Side-chain swaps in a nanobody against HRI1

How does a binder grip a surface where oily patches lie among charged and polar groups? This site on HRI1, a protein from the Sclerotiniaceae, poses that problem: its strands mix hydrophobic side chains with lysines, threonines and glutamate, beside a proline-rich loop. The binder is a 123-residue nanobody. No experiment supports the structures or binding outcomes described here; all are computed predictions.

Target sequence: MAEPFVSIRKYIKWGERAAEENTNTLVLTSADKHYVDIRILDPSHPPPNSTSDPQAILRLEWGFAGTAISTPAVFKDGDKSILIKPAHTQWVHEIDNKIRNPGPNDRDEGYMYPVEGTNEVLEKGAMVNPDTGKVEDYEELWEDLEVGMTEGEKNDYFVSWVLKTKDAGEVNGMVIRIGEWVQGVMRKGDDFSVIGWKWTIEEGWKRVLAIGEDFGLDSRVFGKEISVGDSIKVDSGVEWEFKSCHKHRK

Starting nanobody: QVQLVETGGGLVQPGGSLRLSCTASGFTIELYFMNWVRQAPGKGLEWLSGISALFGKTYYVDSVKGRFTISRDNAKNTLYLQMNSLQPDDTAVYFCARQDNNIGQDGTVTDYWGQGTQVTVSS

Modelled complex:
């Protein structure tokens, strides 16, 4: 079982141009290789946090979720100082604010290079640069954040889970929790919504990101003792099913 | 009750260094955009530096880039400003300030300030 992780993007660099970062980008990746990637423009301003602001969607650079398919790095005889083959990851897009109905070929890929002595990972690849419309080489630097514990500080583990919408016809959503972080995306027809929550010791669970429709999920869900296959029907009628749940010893 | 308390000011010679601290209570600094602002004698407020909620991205006014470093310690609920290469025109009262994160209503309104700590740079 792979360890879940929480990543932020430090920069993107196209070819020889200067590194830049115009977003706050947070990715939650579960132990089962589900992921939610949310990118919010104008990082010097507070993130959107209202279900009633029609302009909030303009702050969403990209919101997507799906499944990651990875091949691990290979080192010479287990010596991590000698990399033979970098890790390779494909991100299948199952829910995407830019693609109404993603198909099997809607995926990104990249090669992942740990930065020795740090919690950073360098991603290298080639993809269409949205500013130029051309396929270009790129580098992205990611930082893996330390995952904190919540209500169970007396316990030596953190919790992760994945929620997905259950047979909801035109509604397709995914919400992931990793320890003190929750974020998710939901598409309902042409409407796209995102949510983010953070737990702190002084305030408990607090919503820190909201665009579009209320998911109907809050702290009463996030801390539940759950089993895979348990479901929750929210007031809007959307039904969510727990696809995975794990405890991770620290 | 929201409270911000700055410490670490004092008298320092030109070229010297100081580290300011701002301890928060009644709220979690990680969840807010936090700022350092100063006021020199007889002058208006000058924004110096900020650190974003959650992601910790840092921002500086040009005049302090390379000399000042903002940081935070979430476990201690404390904001820091490391000030190096101090010059007499850095003499001021230094404040930390919280930016309101209720973005569905007002956007970027600063709503709480500390009492300030005096920094004096003098031979």
């Amino acid at each position: 079982m792979a360890e879940p992780f929480v990543s932020i993007r430090k920069y993107i660099k196209w070819g020889e141009r200067a590194a830049e970062e115009n977003t706050n980008t947070l990715v939650l990746t579960s132990a089962d290789k589900h992921y939610v990637d949310i990118r919010i423009l104008d990082p010097s301003h507070p993130p959107p946090n209202s279900t009633s602001d029609p302009q909030a969607i303009l702050r969403l650079e990209w919101g997507f979720a799906g499944t990651a398919i990875s091949t691990p790095a290979v080192f010479k005889d287990g010596d991590k100082s000698i990399l033979i083959k970098p890790a390779h990851t494909q991100w299948v897009h199952e829910i995407d604010n830019k693609i109404r109905n993603p198909g099997p070929n809607d995926r990104d890929e990249g090669y992942m290079y740990p930065v020795e002595g740090t919690n950073e990972v360098l991603e290298k690849g080639a993809m269409v640069n949205p500013d130029t419309g051309k396929v270009e080489d790129y580098e992205e630097l990611w930082e893996d954040l330390e995952v904190g514990m919540t209500e169970g500080e007396k316990n030596d583990y953190f919790v992760s889970w994945v929620l997905k919408t259950k047979d909801a016809g035109e509604v397709n959503g995914m919400v992931i929790r990793i320890g003190e972080w929750v974020q998710g995306v939901m598409r309902k027809g042409d409407d796209f919504s995102v949510i983010g929550w953070k737990w702190t010791i002084e305030e408990g669970w607090k919503r820190v990101l909201a665009i579009g429709e209320d998911f109907g999920l809050d702290s009463r869900v996030f801390g539940k003792e759950i089993s895979v296959g348990d479901s929750i029907k929210v007031d809007s009628g959307v039904e969510w099913e727990f696809k995975s749940c794990h405890k991770h010893r620290k | 009750q929201v409270q911000l308390v700055e410490t670490g000011g004092g008298l320092v010679q030109p070229g010297g260094s100081l580290r300011l601290s701002c301890t928060a209570s009644g709220f979690t600094i990680e969840l807010y955009f936090m700022n350092w602002v100063r006021q020199a004698p007889g002058k208006g407020l000058e924004w110096l530096s900020g650190i974003s909620a959650l992601f910790g991205k840092t921002y500086y006014v040009d005049s302090v880039k390379g000399r000042f470093t903002i940081s935070r310690d979430n476990a201690k609920n404390t904001l820091y400003l490391q000030m190096n290469s101090l010059q007499p025109d850095d003499t001021a009262v230094y404040f930390c300030a919280r930016q309101d994160n209720n973005i569905g209503q007002d956007g970027t309104v600063t709503d709480y300030w500390g009492q300030g700590t005096q920094v004096t740079v003098s031979s």

Numbering runs sequentially along each chain, without an antibody scheme. Every swap is in the binder, and each variant is compared with the baseline, the best design so far.

Would F55W, in CDR2, bind the target better or worse than the baseline?

Result: Neither; predicted binding is about the same. F55 packs against target I8, N24, T25 and L26. Tryptophan trades L26 for P47 and adds a hydrogen bond to the T25 backbone. The larger ring seems to fit without a net benefit, so F55 stays.

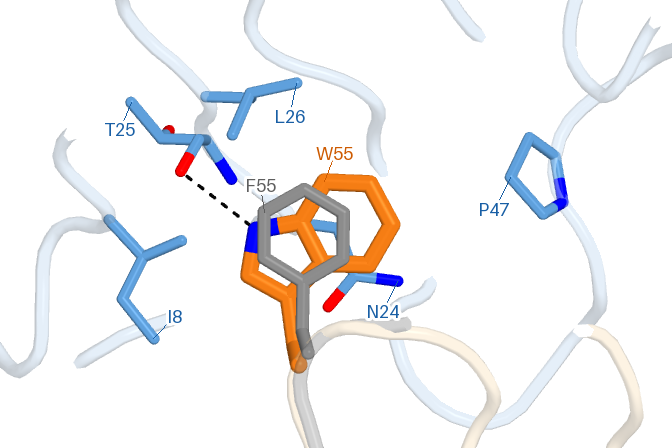
F55W beside target I8, N24, T25, L26 and P47, with the old side chain gray, the new one orange and target residues blue. Dashes in these pictures mark polar contacts in a single prediction; the description keeps to bonds found in a majority of the models.

Could L54F, in CDR2, give the binder a tighter hold?

Result: No, the predicted hold is far looser. L54 nestles against target W181, K198 and V208, whereas the phenylalanine variant cannot be placed reliably. This patch may lack room for a rigid ring. L54 stays.

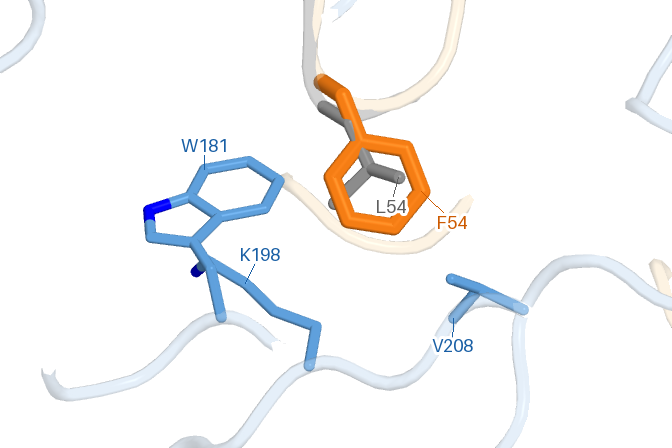
L54F beside target W181, K198 and V208.

Claim: F55Q makes a better binder than the baseline. Agree or disagree?

Result: Disagree; it is predicted to bind worse. The variant has no trustworthy pose, but a flexible, polar amide is plausibly a poor substitute for a ring lying against target I8 and L26. F55 stays.

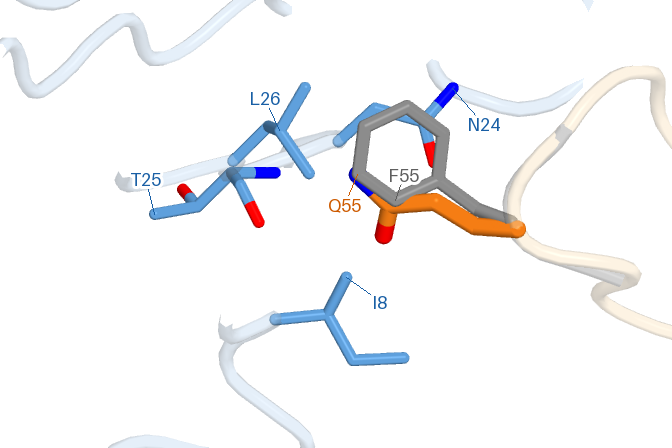
F55Q beside target I8, N24, T25 and L26.

Suppose you are considering ordering K57R, a CDR2 variant. Does it bind better or worse than the baseline?

Result: Better; predicted binding improves. Both side chains hydrogen-bond to target N24 and the T23 backbone and rest against P43. Arginine's broad, flat tip may offer better geometry, but the unchanged contacts do not explain the gain. K57R joins the baseline.

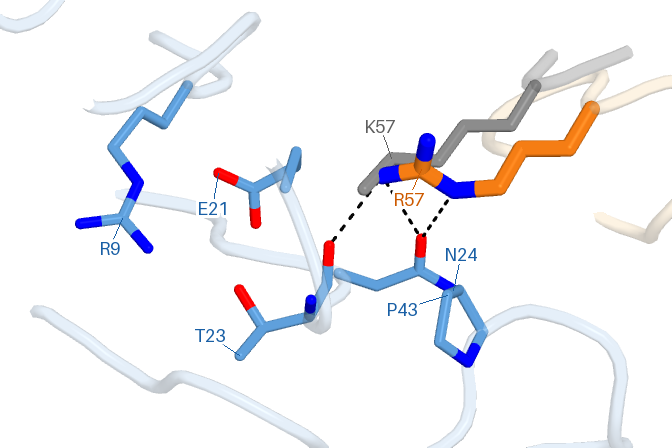
K57R beside target R9, E21, T23, N24 and P43.

Judge T28N, in CDR1: does binding rise, drop or hold?

Result: It is predicted to drop. T28 packs against and hydrogen-bonds to target T200 and E203. Asparagine keeps T200 and meets E202 but gives up E203. Binder G26 also loses its backbone bond to target E202, while binder L31 and R57 lose their packing against target K198 and P43, respectively. The longer side chain may shift how the loop sits. The swap is dropped.

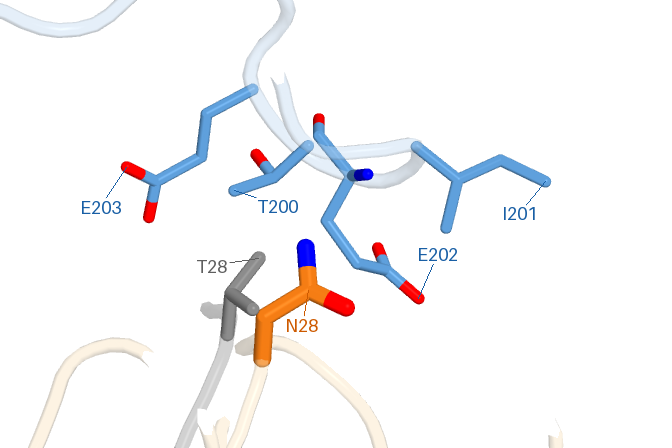
T28N beside target T200, I201, E202 and E203.

Is L31R, in CDR1, affinity-enhancing, affinity-reducing or affinity-neutral?

Result: Strongly affinity-reducing, by prediction. L31 lies against target K198, T200 and K206, and the arginine variant yields no dependable pose. Leucine probably suits the lysines' hydrocarbon stems, while arginine would bring a positive charge near theirs. L31 stays.

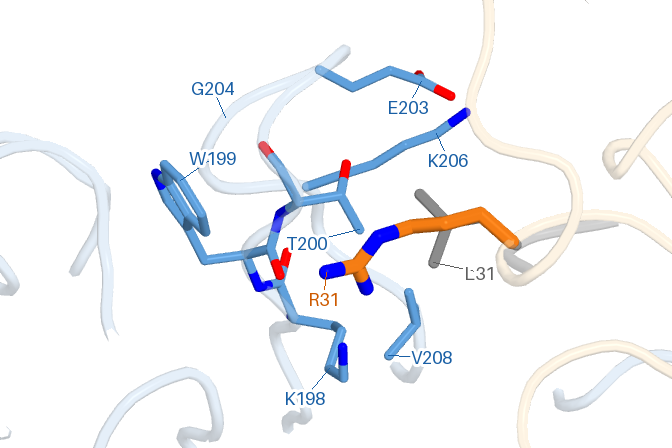
L31R laid onto the earlier design's pose, with target residues including K198, T200, E203 and K206.

With R57 in place, would F55Q bind better or worse than the baseline?

Result: Worse, in the prediction. Glutamine keeps target I8 and N24 and bonds to the T25 backbone, but loses the ring's packing against T25 and L26. Hydrogen bonds from binder G26 and T28 also disappear. An added polar contact apparently cannot replace the aromatic surface, and F55 stays.

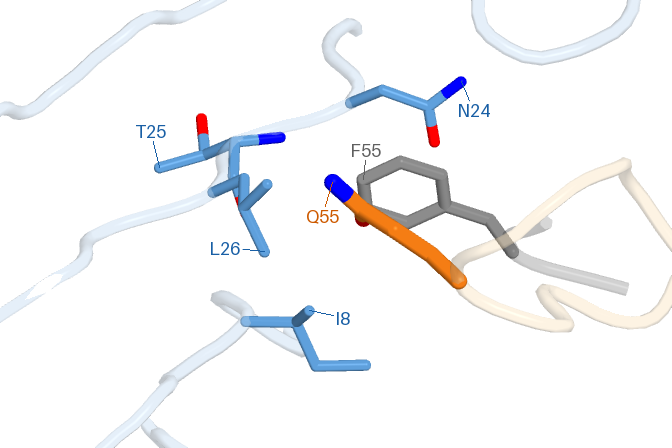
F55Q beside target I8, N24, T25 and L26.

Could Y59T, in CDR2, tighten the binder's hold?

Result: No, the modelled hold stays similar. Y59 hydrogen-bonds to the backbone of target P43 and S44 and leans on S44, which threonine only grazes. Elsewhere, binder Y32 gains a bond to target E203 and binder F33 meets target P46, while binder L54 loses target K198. These changes may balance out. Y59 stays.

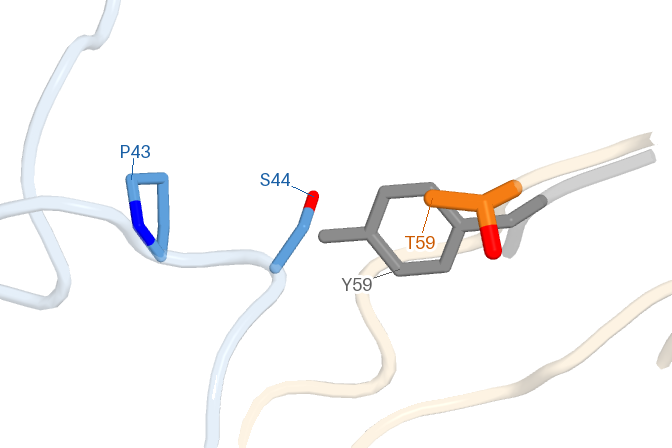
Y59T beside target P43 and S44.

Claim: R57N improves on the baseline. Agree or disagree?

Result: Disagree; predicted binding is about equal. Asparagine keeps the hydrogen bond to target N24 but loses T23 and P43. Binder L31 and N101 gain packing against target E203 and P46, respectively, which may compensate. A positive charge seems dispensable here, though R57 stays.

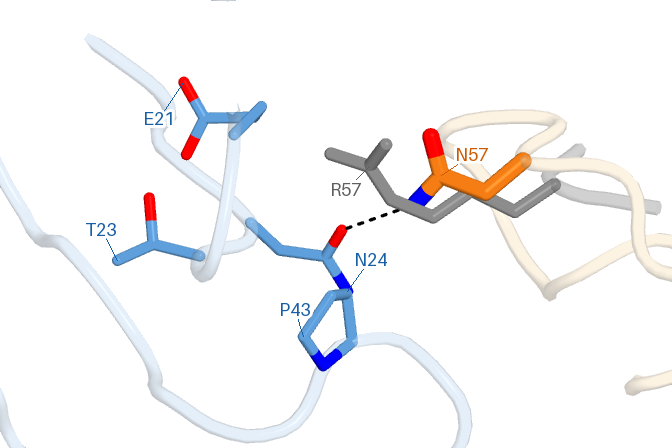
R57N beside target E21, T23, N24 and P43.

Suppose you are considering ordering Y32A, a CDR1 variant. Does it bind better or worse than the baseline?

Result: Worse; predicted binding drops. Y32 hydrogen-bonds to target K206, whereas alanine makes no lasting contact. Binder G26, T28 and L31 also lose contacts with target E202, T200 and K198, respectively, suggesting that the ring helps support the loop. Y32 stays.

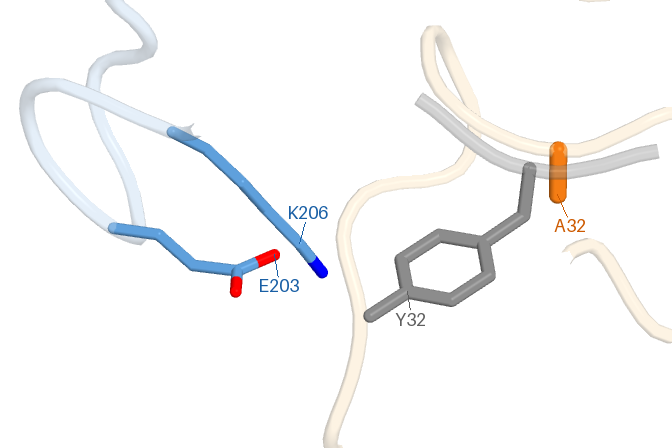
Y32A beside target E203 and K206.

Judge F27V, in CDR1: does binding rise, drop or hold?

Result: It is predicted to hold steady. Both side chains only brush target E202 and E203, so removing this ring probably costs the interface little. F27 stays.

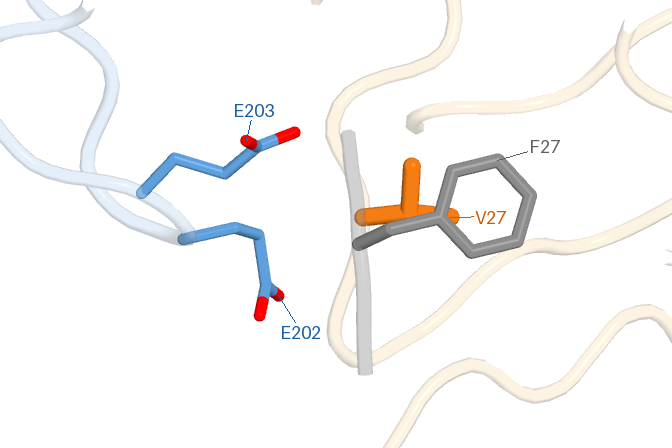
F27V beside target E202 and E203.

Is F55Y affinity-enhancing, affinity-reducing or affinity-neutral?

Result: Affinity-neutral, as computed. Tyrosine keeps target N24 and L26 but loses I8 and T25. Binder N101 gains packing against target P46, while binder T28 and Y32 lose hydrogen bonds. The contacts do not readily explain the tie, though it fits a general preference for a ring here. F55 stays.

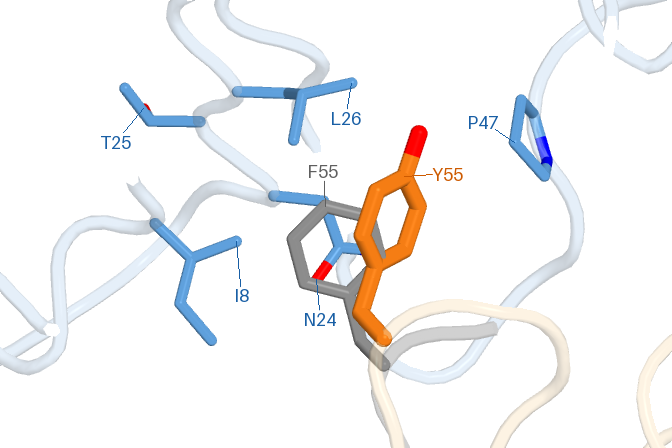
F55Y beside target I8, N24, T25, L26 and P47.

Would A53N, in CDR2, bind better or worse than the baseline?

Result: Better, in the prediction. A53 has no persistent target contact. Asparagine just reaches target P47, and binder L31 gains packing against target E203. So light a touch hardly explains the gain, and an effect on loop shape is possible. A53N joins K57R in the baseline.

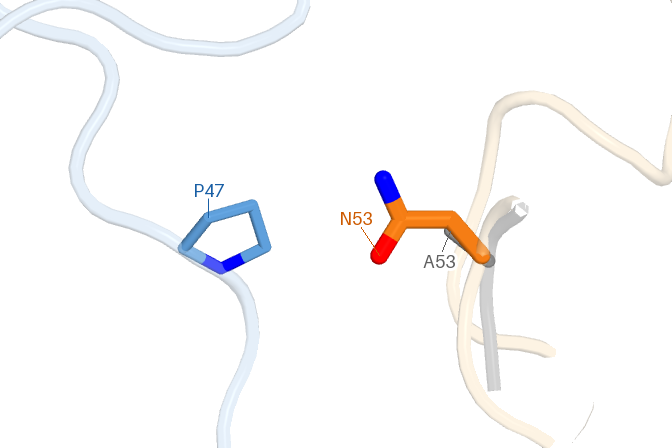
A53N beside target P47.

Could T28S give the binder a tighter hold?

Result: Yes, the predicted hold is tighter. Like threonine in this baseline, serine packs against and hydrogen-bonds to target T200, with a backbone bond to E203. Binder G26 loses its bond to target E202, so the contacts do not account for the improvement. Shedding a methyl while keeping the hydroxyl may ease the fit. T28S is carried forward.

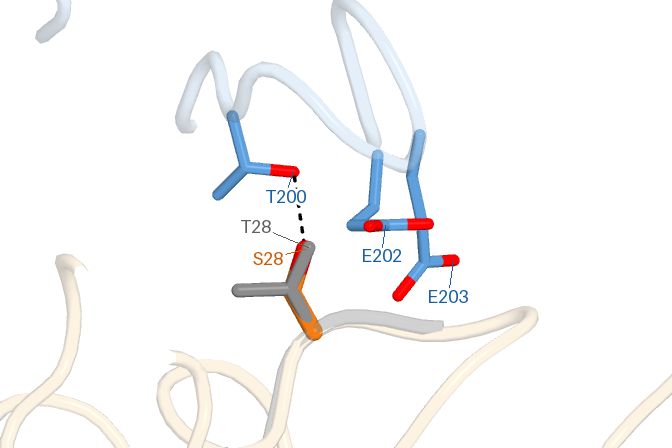
T28S beside target T200, E202 and E203.

Claim: with S28 and N53 in place, R57N beats the baseline. Agree or disagree?

Result: Disagree; computed binding is about equal. Asparagine again keeps target N24 while giving up T23 and P43, this time with no gains elsewhere. Those extra arginine contacts therefore seem inessential. R57 stays.

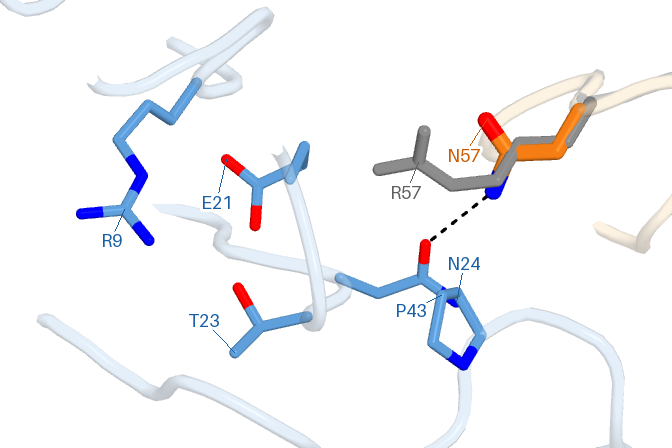
R57N beside target R9, E21, T23, N24 and P43.

The best design in the series carries T28S, A53N and K57R. It is predicted to bind far better than the start, with moderate confidence in the modelled interface.

Best design: QVQLVETGGGLVQPGGSLRLSCTASGFSIELYFMNWVRQAPGKGLEWLSGISNLFGRTYYVDSVKGRFTISRDNAKNTLYLQMNSLQPDDTAVYFCARQDNNIGQDGTVTDYWGQGTQVTVSS

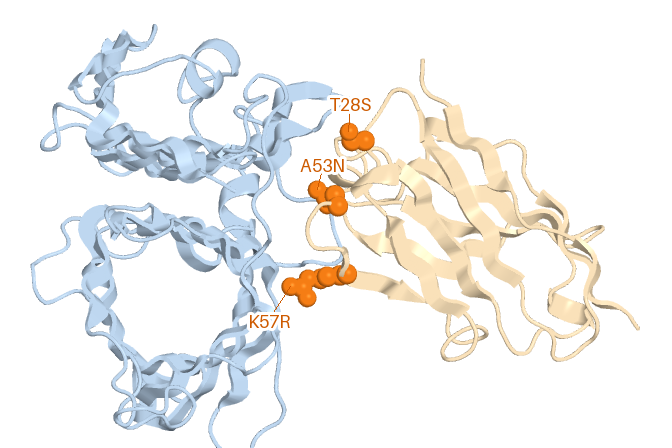
The whole final complex, with the target pale blue, the binder pale orange and the side chains from T28S, A53N and K57R as orange spheres.

The predictions favor an interface carried by CDR1 and CDR2, with hydrophobic side chains at three binder positions. Leucine suits position 31, against target K198, T200 and K206, and position 54, against target W181, K198 and V208. Position 55 calls for an aromatic ring near target I8 and N24 to L26, where phenylalanine, tryptophan and tyrosine fare alike.

Around these, the predictions favor a small hydroxyl at binder position 28, tyrosine at 32 and asparagine over alanine at 53. At 57, arginine outranks lysine and asparagine matches arginine, all bonding to target N24. Binder E30 forms a salt bridge with target K198, and binder F33 lies along target S44 to P46, but neither is tested by a swap. Binder positions 27 and 59 tolerate the smaller residues tried.

The choices predicted to do most harm are arginine at binder position 31 and phenylalanine at 54, followed by glutamine at 55, asparagine at 28 and alanine at 32.